Client: The target is the outer-membrane lipoprotein LolB: MAAVAGRAWRRLAGAAMLLALAACGTLPQPTGQPAADAFSRAGRFAITATETSDGTQQAVQGGFVWRDDGNRYQLDLTTPLGSTEARVEGQPGAAMLTRSNGTRMQAPDPDSLAEDALGSPVPVSGLRDWLRGKPGEPAPQALQSDAQGHPASFTQRGWQARLSRYDAQGPQLLVLERLEGTRRIVVRLVVDSP
The starting nanobody, numbered sequentially, is: QVQLVESGGGLVQAGGSLRLSCAASESLSGFLAIGWFRQAPGPEREFVATISIATGITYYRNSVKGRFTISRDNAKNTVYLQMNNMKPEDTAVYYCAAESLDNDLRIIGYNYWGQGTQVTVSS

Predicted starting complex, target first:
């Protein structure tokens, strides 16, 4: 009974999807067809943490690749030379960090995992929307748009965000700023051209 | 090309005041932060003060808190450092520096620097 239930849990996750498939047979498959929110963006990042009392600064930089099928996301963090150092992946409510040494950690949200990997707060949960230039929940505060109507400046999730250099998919420059205690955190993402 | 031009340096007696100005060649809204650094004889520039352009929040090195005030005038594209109750230890070349919103990540932090202005505090 318990051993069959344990194997059935993976089948239950698939069976929940299979039950929907068995009920209809014509339902769209999430993995076989891009969702409306599917996207991919890649580029470089820099994170700077500055102690406000003495200006002491710590920094990390590298590359990133965001792959998103509308349901699951995958954020690869790479060295400047392109090797994957860490991967944060998941869906709402369930995230996993995998490091290059094989170490794995799970959490309900990706932000704590990214902070563990990078040594600084990073709002991965907001980046899903911001990389497309579409602020989501919770509603952004102090929203200002550029001359073309794109979101350009706003506060959301405790971050002051500035988005610019829009291409057809979203902004190519993201600058995120937050005061965390006595530290000023700045996250920059520069997205490659398609 | 962004240019930062410092002015207002000079000689002052201990306990006196000076105001430094940093004029930017373009709107301050193009920067994330603008600040002041100083270099006395020695290898490293020392943080003095900065202002975040987006938030207006100011940050000071502990040794200058209560004596120095950073401020800005957006209409003049200028950032100021008011230095009061000056001490011989404040003697240095003072540099204005800016962190651009629009950079390519080759220089983390402050990517534009002025040429500096000498401040000398006599006892």
């Amino acid at each position: 009974m318990a051993a069959v239930a344990g194997r059935a849990w993976r089948r239950l996750a698939g069976a929940a999807m299979l039950l929907a498939l068995a009920a209809c047979g014509t339902l769209p498959q999430p993995t076989g067809q891009p969702a409306a929110d599917a996207f991919s963006r890649a580029g470089r990042f820099a994170i700077t943490a500055t102690e406000t009392s003495d200006g002491t600064q710590q920094a990390v930089q590298g590359g990133f690749v965001w792959r998103d099928d509308g349901n699951r996301y995958q954020l690869d963090l790479t060295t400047p030379l392109g090797s994957t150092e860490a991967r944060v992946e998941g869906q709402p409510g369930a995230a996993m960090l995998t490091r290059s040494n094989g170490t794995r950690m799970q959490a309900p949200d990706p932000d704590s995992l990214a902070e563990d990997a990078l040594g600084s707060p990073v709002p991965v949960s907001g980046l899903r929307d911001w990389l497309r230039g579409k602020p989501g929940e919770p509603a952004p505060q102090a929203l200002q748009s550029d001359a073309q109507g794109h979101p350009a400046s706003f506060t959301q999730r405790g971050w002051q965000a500035r988005l610019s250099r829009y291409d057809a998919q979203g902004p190519q420059l993201l600058v995120l700023e937050r005061l965390e205690g006595t530290r000023r955190i700045v996250v920059r993402l520069v997205v490659d051209s398609p | 090309q962004v240019q930062l031009v410092e002015s207002g340096g000079g000689l002052v007696q201990a306990g006196g005041s000076l105001r430094l100005s940093c004029a930017a060649s373009e709107s301050l809204s193009g920067f994330l932060a603008i600040g002041w650094f100083r270099q006395a004889p020695g290898p490293e520039r020392e943080f003095v003060a900065t202002i975040s352009i987006a938030t207006g929040i100011t940050y000071y090195r502990n040794s200058v808190k209560g004596r120095f005030t950073i401020s800005r005038d957006n209409a003049k594209n200028t950032v100021y450092l008011q230095m009061n109750n000056m001490k011989p230890e404040d003697t240095a070349v003072y540099y204005c520096a800016a962190e651009s919103l629009d950079n390519d990540l080759r220089i983390i932090g402050y990517n534009y620097w002025g040429q500096g202005t000498q401040v000398t505090v006599s006892s």

Consultant: Every structure, gain, loss and neutral result here is a computational estimate, not a measurement.

Client: If Ala54Gly in CDR2 is the only edit, does predicted binding stay the same?

Consultant: No, it rises greatly, and this becomes the template, the design that edits build on. Ala54 rests against target Arg162, whereas glycine only grazes Arg162 and Gln160. The contacts alone don't explain the gain.

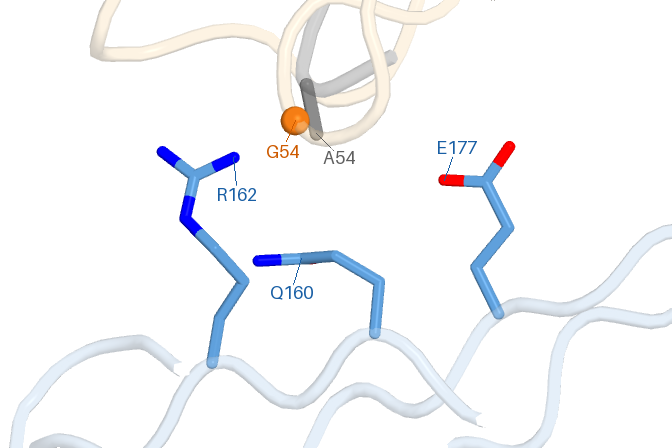
Ala54Gly, with the old residue gray, the new one orange and target Gln160, Arg162 and Glu177 blue. Throughout, dashed lines are the polar contacts of just the one model drawn; the text counts only contacts that most of the models share.

Client: How does Leu32Glu in CDR1 compare with the template in predicted affinity?

Consultant: It falls far short. Leucine covers target Val175 and Val186. Glutamate pairs with target Arg184, but leaves Val186 and approaches Glu177. Charge repulsion and poorer hydrophobic packing probably outweigh the new salt bridge.

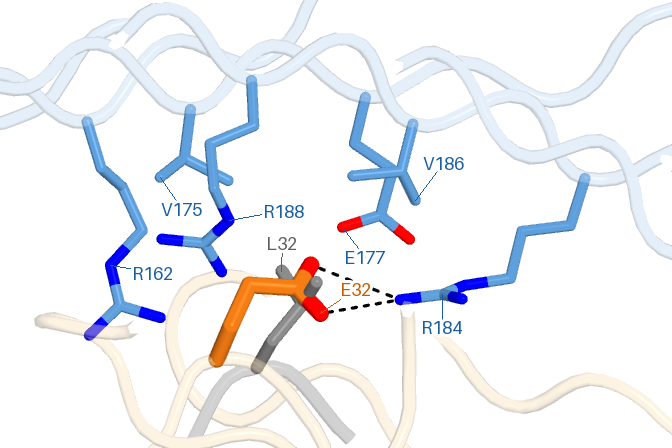
Leu32Glu near target Val175, Glu177, Arg184 and Val186.

Client: Do Gly54Asn, Thr55Asn and Tyr59His tighten or loosen the modelled complex?

Consultant: They loosen it greatly. Both asparagines hydrogen-bond to target Gln160, and Asn54 also to Arg162. However, position 55 loses target Glu177, while position 59 and binder Glu99 both lose target Arg184. No single edit can be blamed.

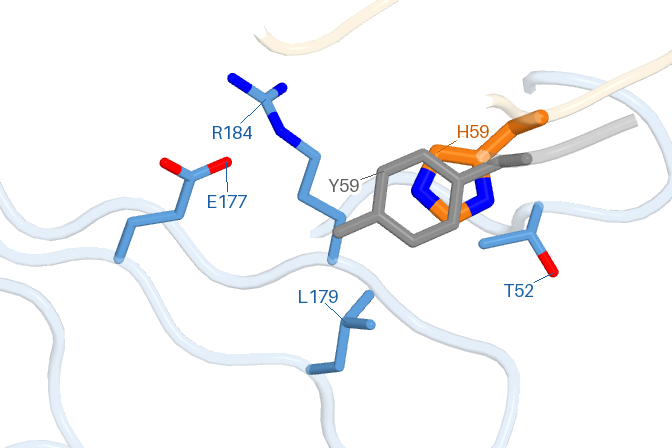
Tyr59His near target Thr52 and Arg184.

Client: With Phe31Asp, Leu105Val and Ile108Gln, is binding expected to hold steady?

Consultant: No, it drops sharply, and no reliable pose emerges. In the template, Phe31 brushes target Arg162, Ile108 meets target Thr48, and Leu105 nestles among target Arg44, Phe45, Ala46, Arg188 and Val190. Removing so much hydrophobic surface at once may be the cost.

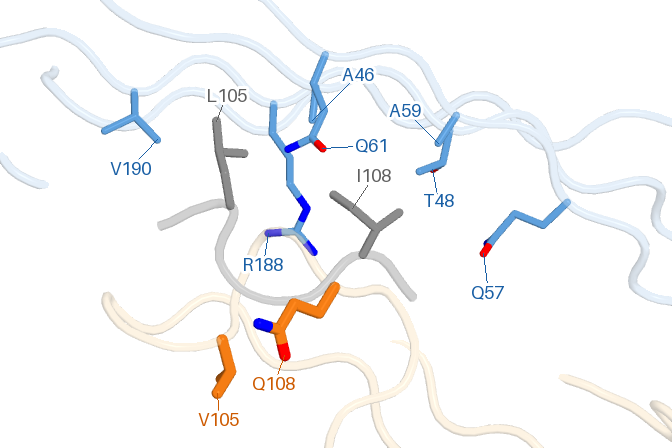
Leu105Val and Ile108Gln laid onto the earlier pose, near target Ala46, Thr48 and Val190.

Client: How does the predicted affinity of Glu99Asp in CDR3 compare?

Consultant: It is far below the template's. Glutamate bridges target Arg184 and Arg188, while aspartate keeps only Arg188. The charge is the same, so reach seems to matter.

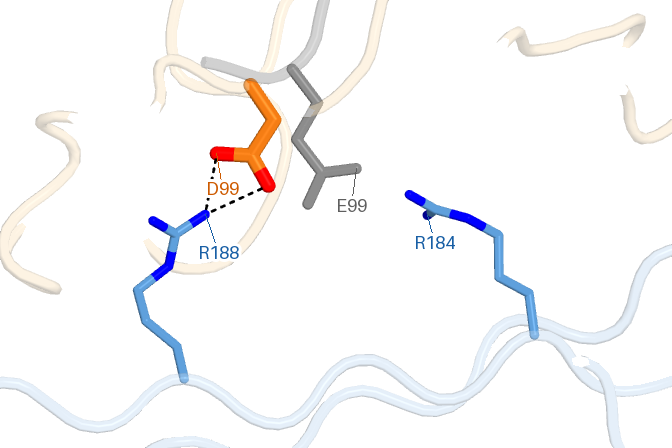
Glu99Asp with target Arg184 and Arg188.

Client: Does Ile108Val tighten or loosen the modelled complex?

Consultant: It loosens it considerably. Both residues lie against target Thr48, so the contacts don't account for such a loss.

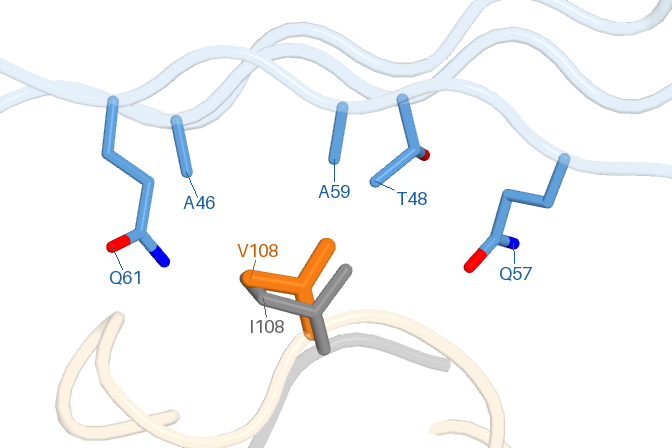
Ile108Val near target Thr48, Ala59 and Gln61.

Client: If Asp102Phe is the only difference, is predicted binding unchanged?

Consultant: No, it decreases steeply. Asp102 in CDR3 forms a salt bridge with target Arg165 and touches Leu173. The variant cannot be placed reliably, plausibly because phenylalanine has no charge to offer that arginine.

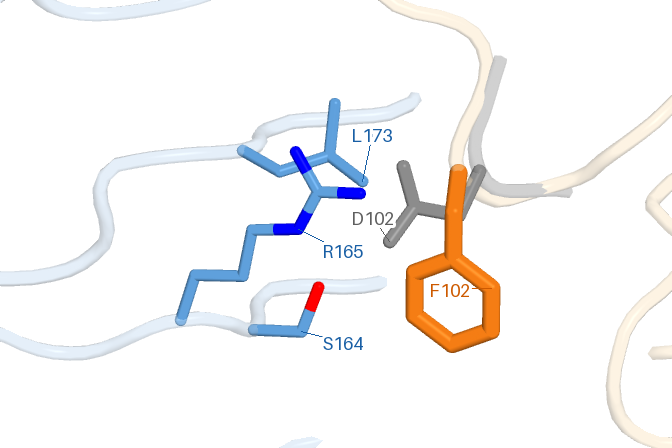
Asp102Phe with target Arg165 and Leu173.

Client: Where does Ser52Tyr stand against the template?

Consultant: Its predicted affinity is much lower, and its pose is uncertain. The small CDR2 serine hydrogen-bonds to target Glu177. Tyrosine also carries a hydroxyl, but its ring is probably too bulky here.

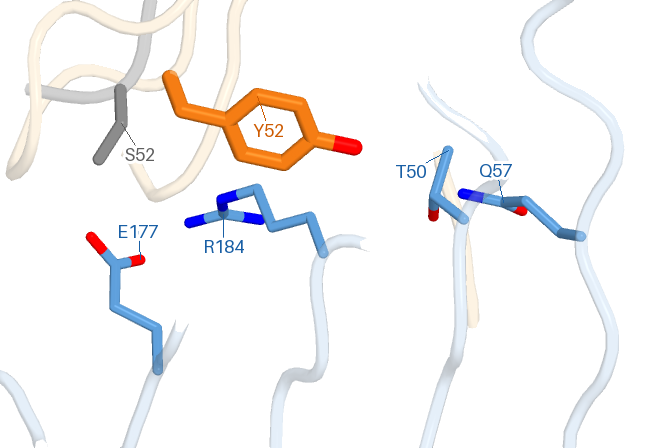
Ser52Tyr near target Glu177 and Arg184.

Client: Is the modelled complex tighter or looser with Glu99Phe?

Consultant: Looser. The salt bridges to target Arg184 and Arg188 vanish, and the nanobody sits differently, with Phe99 against target Ala94, Gln106 and Ala107. This again suggests that glutamate anchors the original pose.

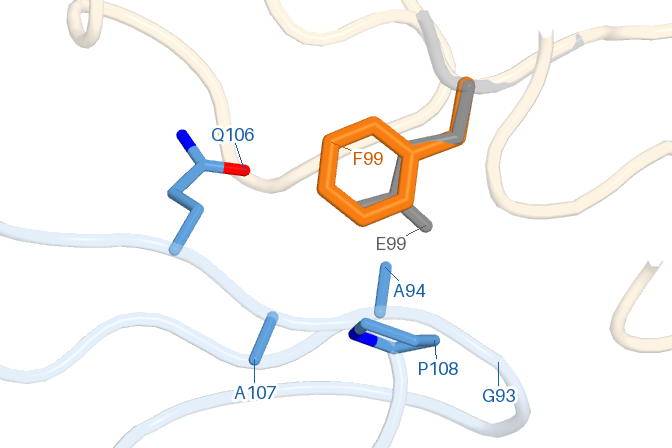
Glu99Phe near target Ala94, Gln106 and Ala107, with the old binder laid onto the new pose.

Client: Do Tyr59Leu, Leu105Met and Gly109Val leave predicted binding as it is?

Consultant: No, it falls a long way. Positions 59 and 105 keep their partners, and Val109 settles against target Thr48 and Gln57. Binder Asn103 loses its hydrogen bond to target Arg188, and binder Asp104 its salt bridge to target Arg165. Those losses may contribute, but the edits' effects can't be separated.

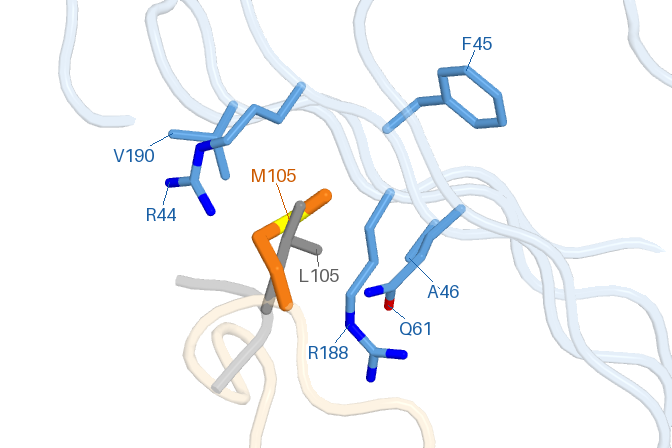
Leu105Met among target Arg44, Phe45, Arg188 and Val190.

Client: How does Leu32Met compare in expected affinity?

Consultant: It trails the template badly, with no dependable pose. A long, flexible methionine may fit target Val175 and Val186 less well than branched leucine does.

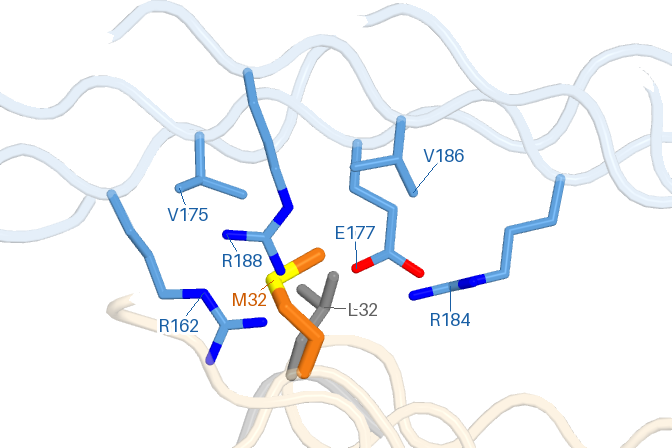
Leu32Met near target Val175 and Val186.

Client: Do Leu32Val, Ile107Arg and Ile108Val tighten or loosen the modelled complex?

Consultant: Neither; it is about the same, so the template stays. Val32 keeps target Val186 but loses Val175, position 107 has no steady partner either way, and Val108 only skims target Thr48 and nearby residues. Ile108Val is costly alone, so its effect apparently depends on context.

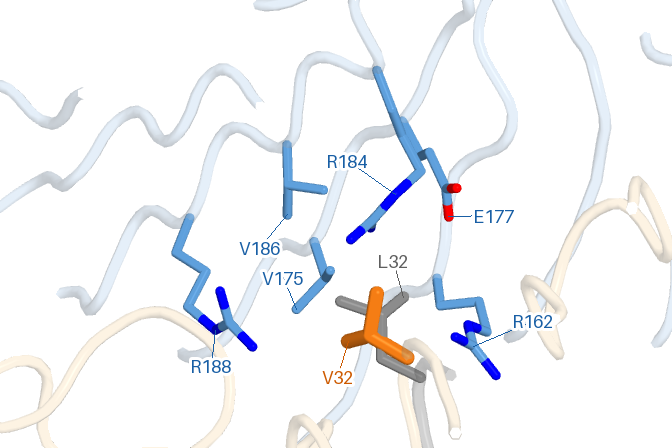
Leu32Val near target Val175 and Val186.

Client: With only Arg106Asp, does predicted binding remain the same?

Consultant: No, it increases, and the edit joins the template. The CDR3 arginine has no stable contact, whereas aspartate forms a salt bridge with target Arg44. A negative charge probably suits this arginine-rich surface better.

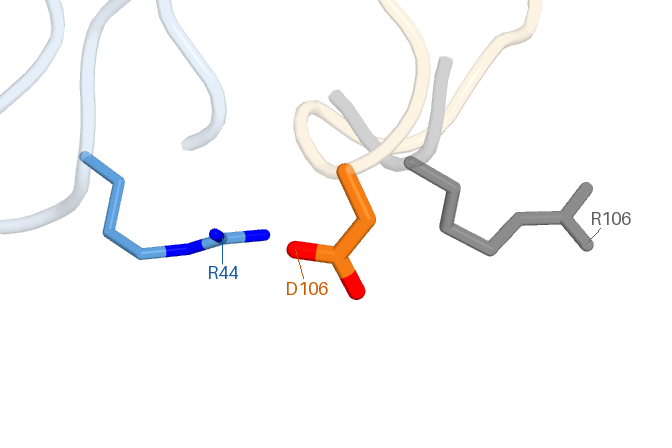
Arg106Asp with target Arg44.

Client: How does a trial of Leu32Val, Ala33Ser and Asn103Gln compare with that template?

Consultant: It matches it closely in predicted affinity and isn't kept. Val32 again loses target Val175, position 33 still just brushes target Arg184, and Gln103 leans more fully on target Arg188.

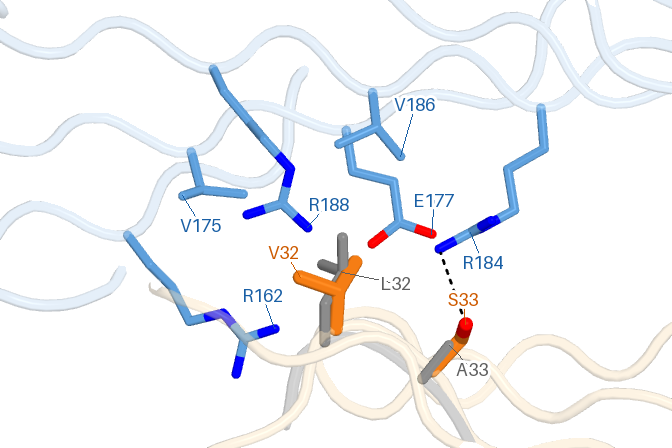
Leu32Val and Ala33Ser near target Val175, Arg184 and Val186.

Client: Do Leu32Val, Thr55Ile and Asn103Gln tighten or loosen the modelled complex?

Consultant: They tighten it, and all three enter the template. Ile55 keeps threonine's contacts with target Gln160 and Glu177 and adds Arg178 and Leu179. Val32 holds target Val186, and Gln103 grazes target Arg188. The previous trial shares two edits, which hints that isoleucine's wider packing helps, though no variant isolates it.

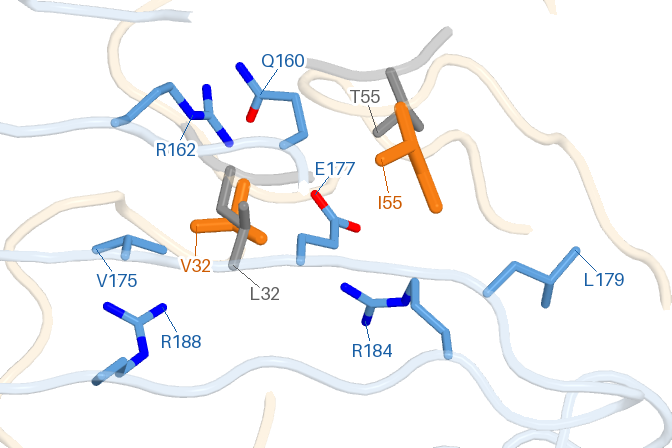
Leu32Val and Thr55Ile near target Gln160, Val175, Glu177 and Leu179.

Client: With Ala33Asp, Asp106Ser and Gly109Tyr, is binding expected to stay level?

Consultant: No, it decreases. Asp33 gains a salt bridge to target Arg184 while binder Glu99 loses its own, so the two acids may compete. Ser106 gives up what are now only light contacts with target Arg44 and Gln61, and Tyr109 lies against target Thr48 and Gln57.

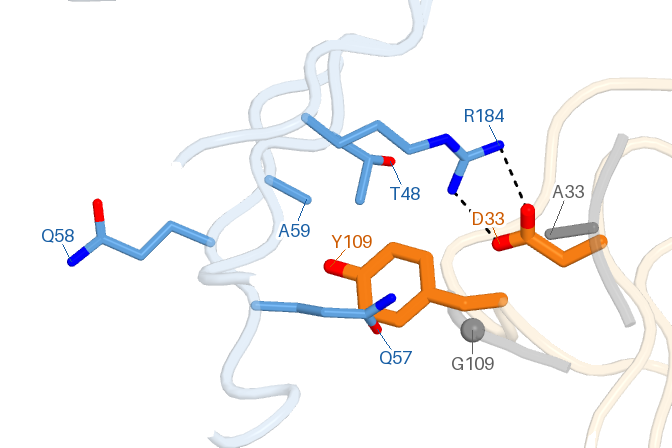
Gly109Tyr and Ala33Asp near target Thr48, Gln57 and Arg184.

Client: How does Leu105Pro compare in predicted affinity?

Consultant: It is about equal, and the template keeps leucine. Proline retains target Arg44, Phe45, Val190 and the backbone hydrogen bond to Gln61, but loses Ala46 and Arg188. A new salt bridge from binder Asp104 to target Arg44 may help compensate.

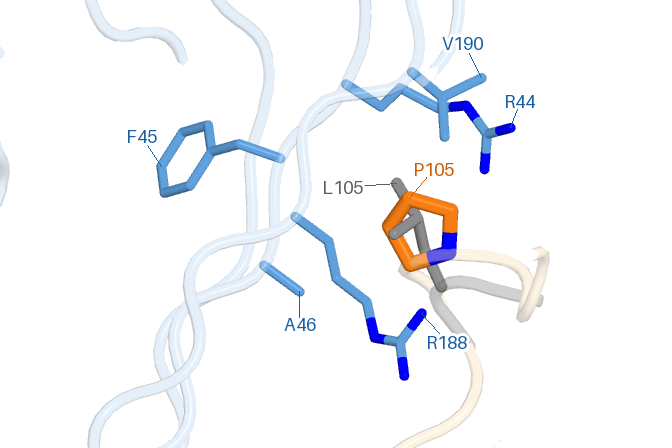
Leu105Pro among target Arg44, Phe45 and Val190.

Client: Is the modelled complex tighter or looser with Tyr59Pro, Ser100Asn and Gly109Ser?

Consultant: Looser. Pro59 keeps target Thr52 but lacks tyrosine's contact with Thr50 and hydrogen bond to Arg184. Binder Ser52 also loses its bond to target Glu177. Positions 100 and 109 keep their contacts, so proline is a plausible but unproven cause.

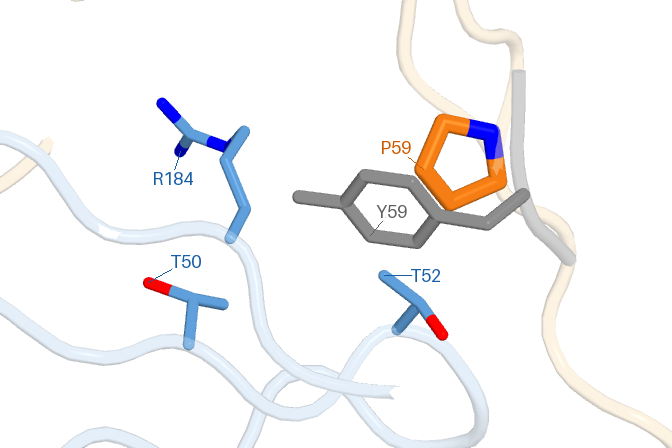
Tyr59Pro with target Thr50, Thr52 and Arg184.

Client: Which design is best overall?

Consultant: The one carrying Leu32Val, Ala54Gly, Thr55Ile, Asn103Gln and Arg106Asp, predicted to bind far better than the start: QVQLVESGGGLVQAGGSLRLSCAASESLSGFVAIGWFRQAPGPEREFVATISIGIGITYYRNSVKGRFTISRDNAKNTVYLQMNNMKPEDTAVYYCAAESLDQDLDIIGYNYWGQGTQVTVSS

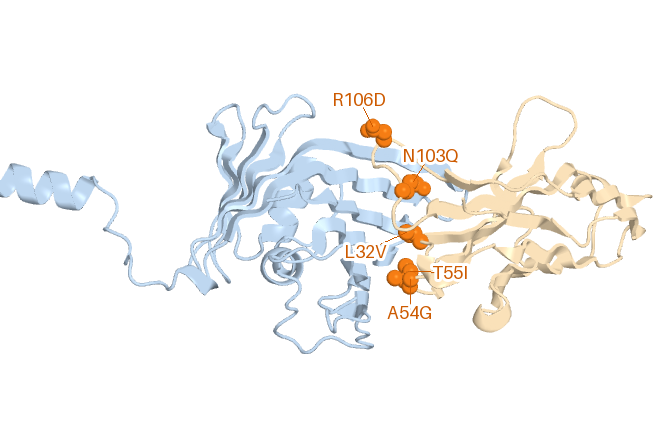
The final complex, with the target pale blue, the binder pale orange and side chains that differ from the start as orange spheres.

Client: What does this target want from a binder?

Consultant: The predictions favor well-placed acids facing its arginines: Glu99, long enough to reach target Arg184 and Arg188, Asp102 for target Arg165, and aspartate over arginine at binder position 106. The backbone of binder Ser100 and Leu101 also holds target Arg188.

They favor hydrophobic packing on the strands too: leucine or valine at binder position 32 against target Val186, leucine or proline at 105 against target Phe45 and Val190, and probably isoleucine at 55 and 108. CDR2 does best with small residues at 52 and 54, namely serine for target Glu177 and glycine beside target Arg162, plus Tyr59 reaching target Thr52 and Arg184.

They disfavor glutamate or methionine at binder position 32, aromatic rings at 52, 99 or 102, and a shorter acid at 99. An added salt bridge is no guarantee of a predicted gain when existing contacts are lost with it.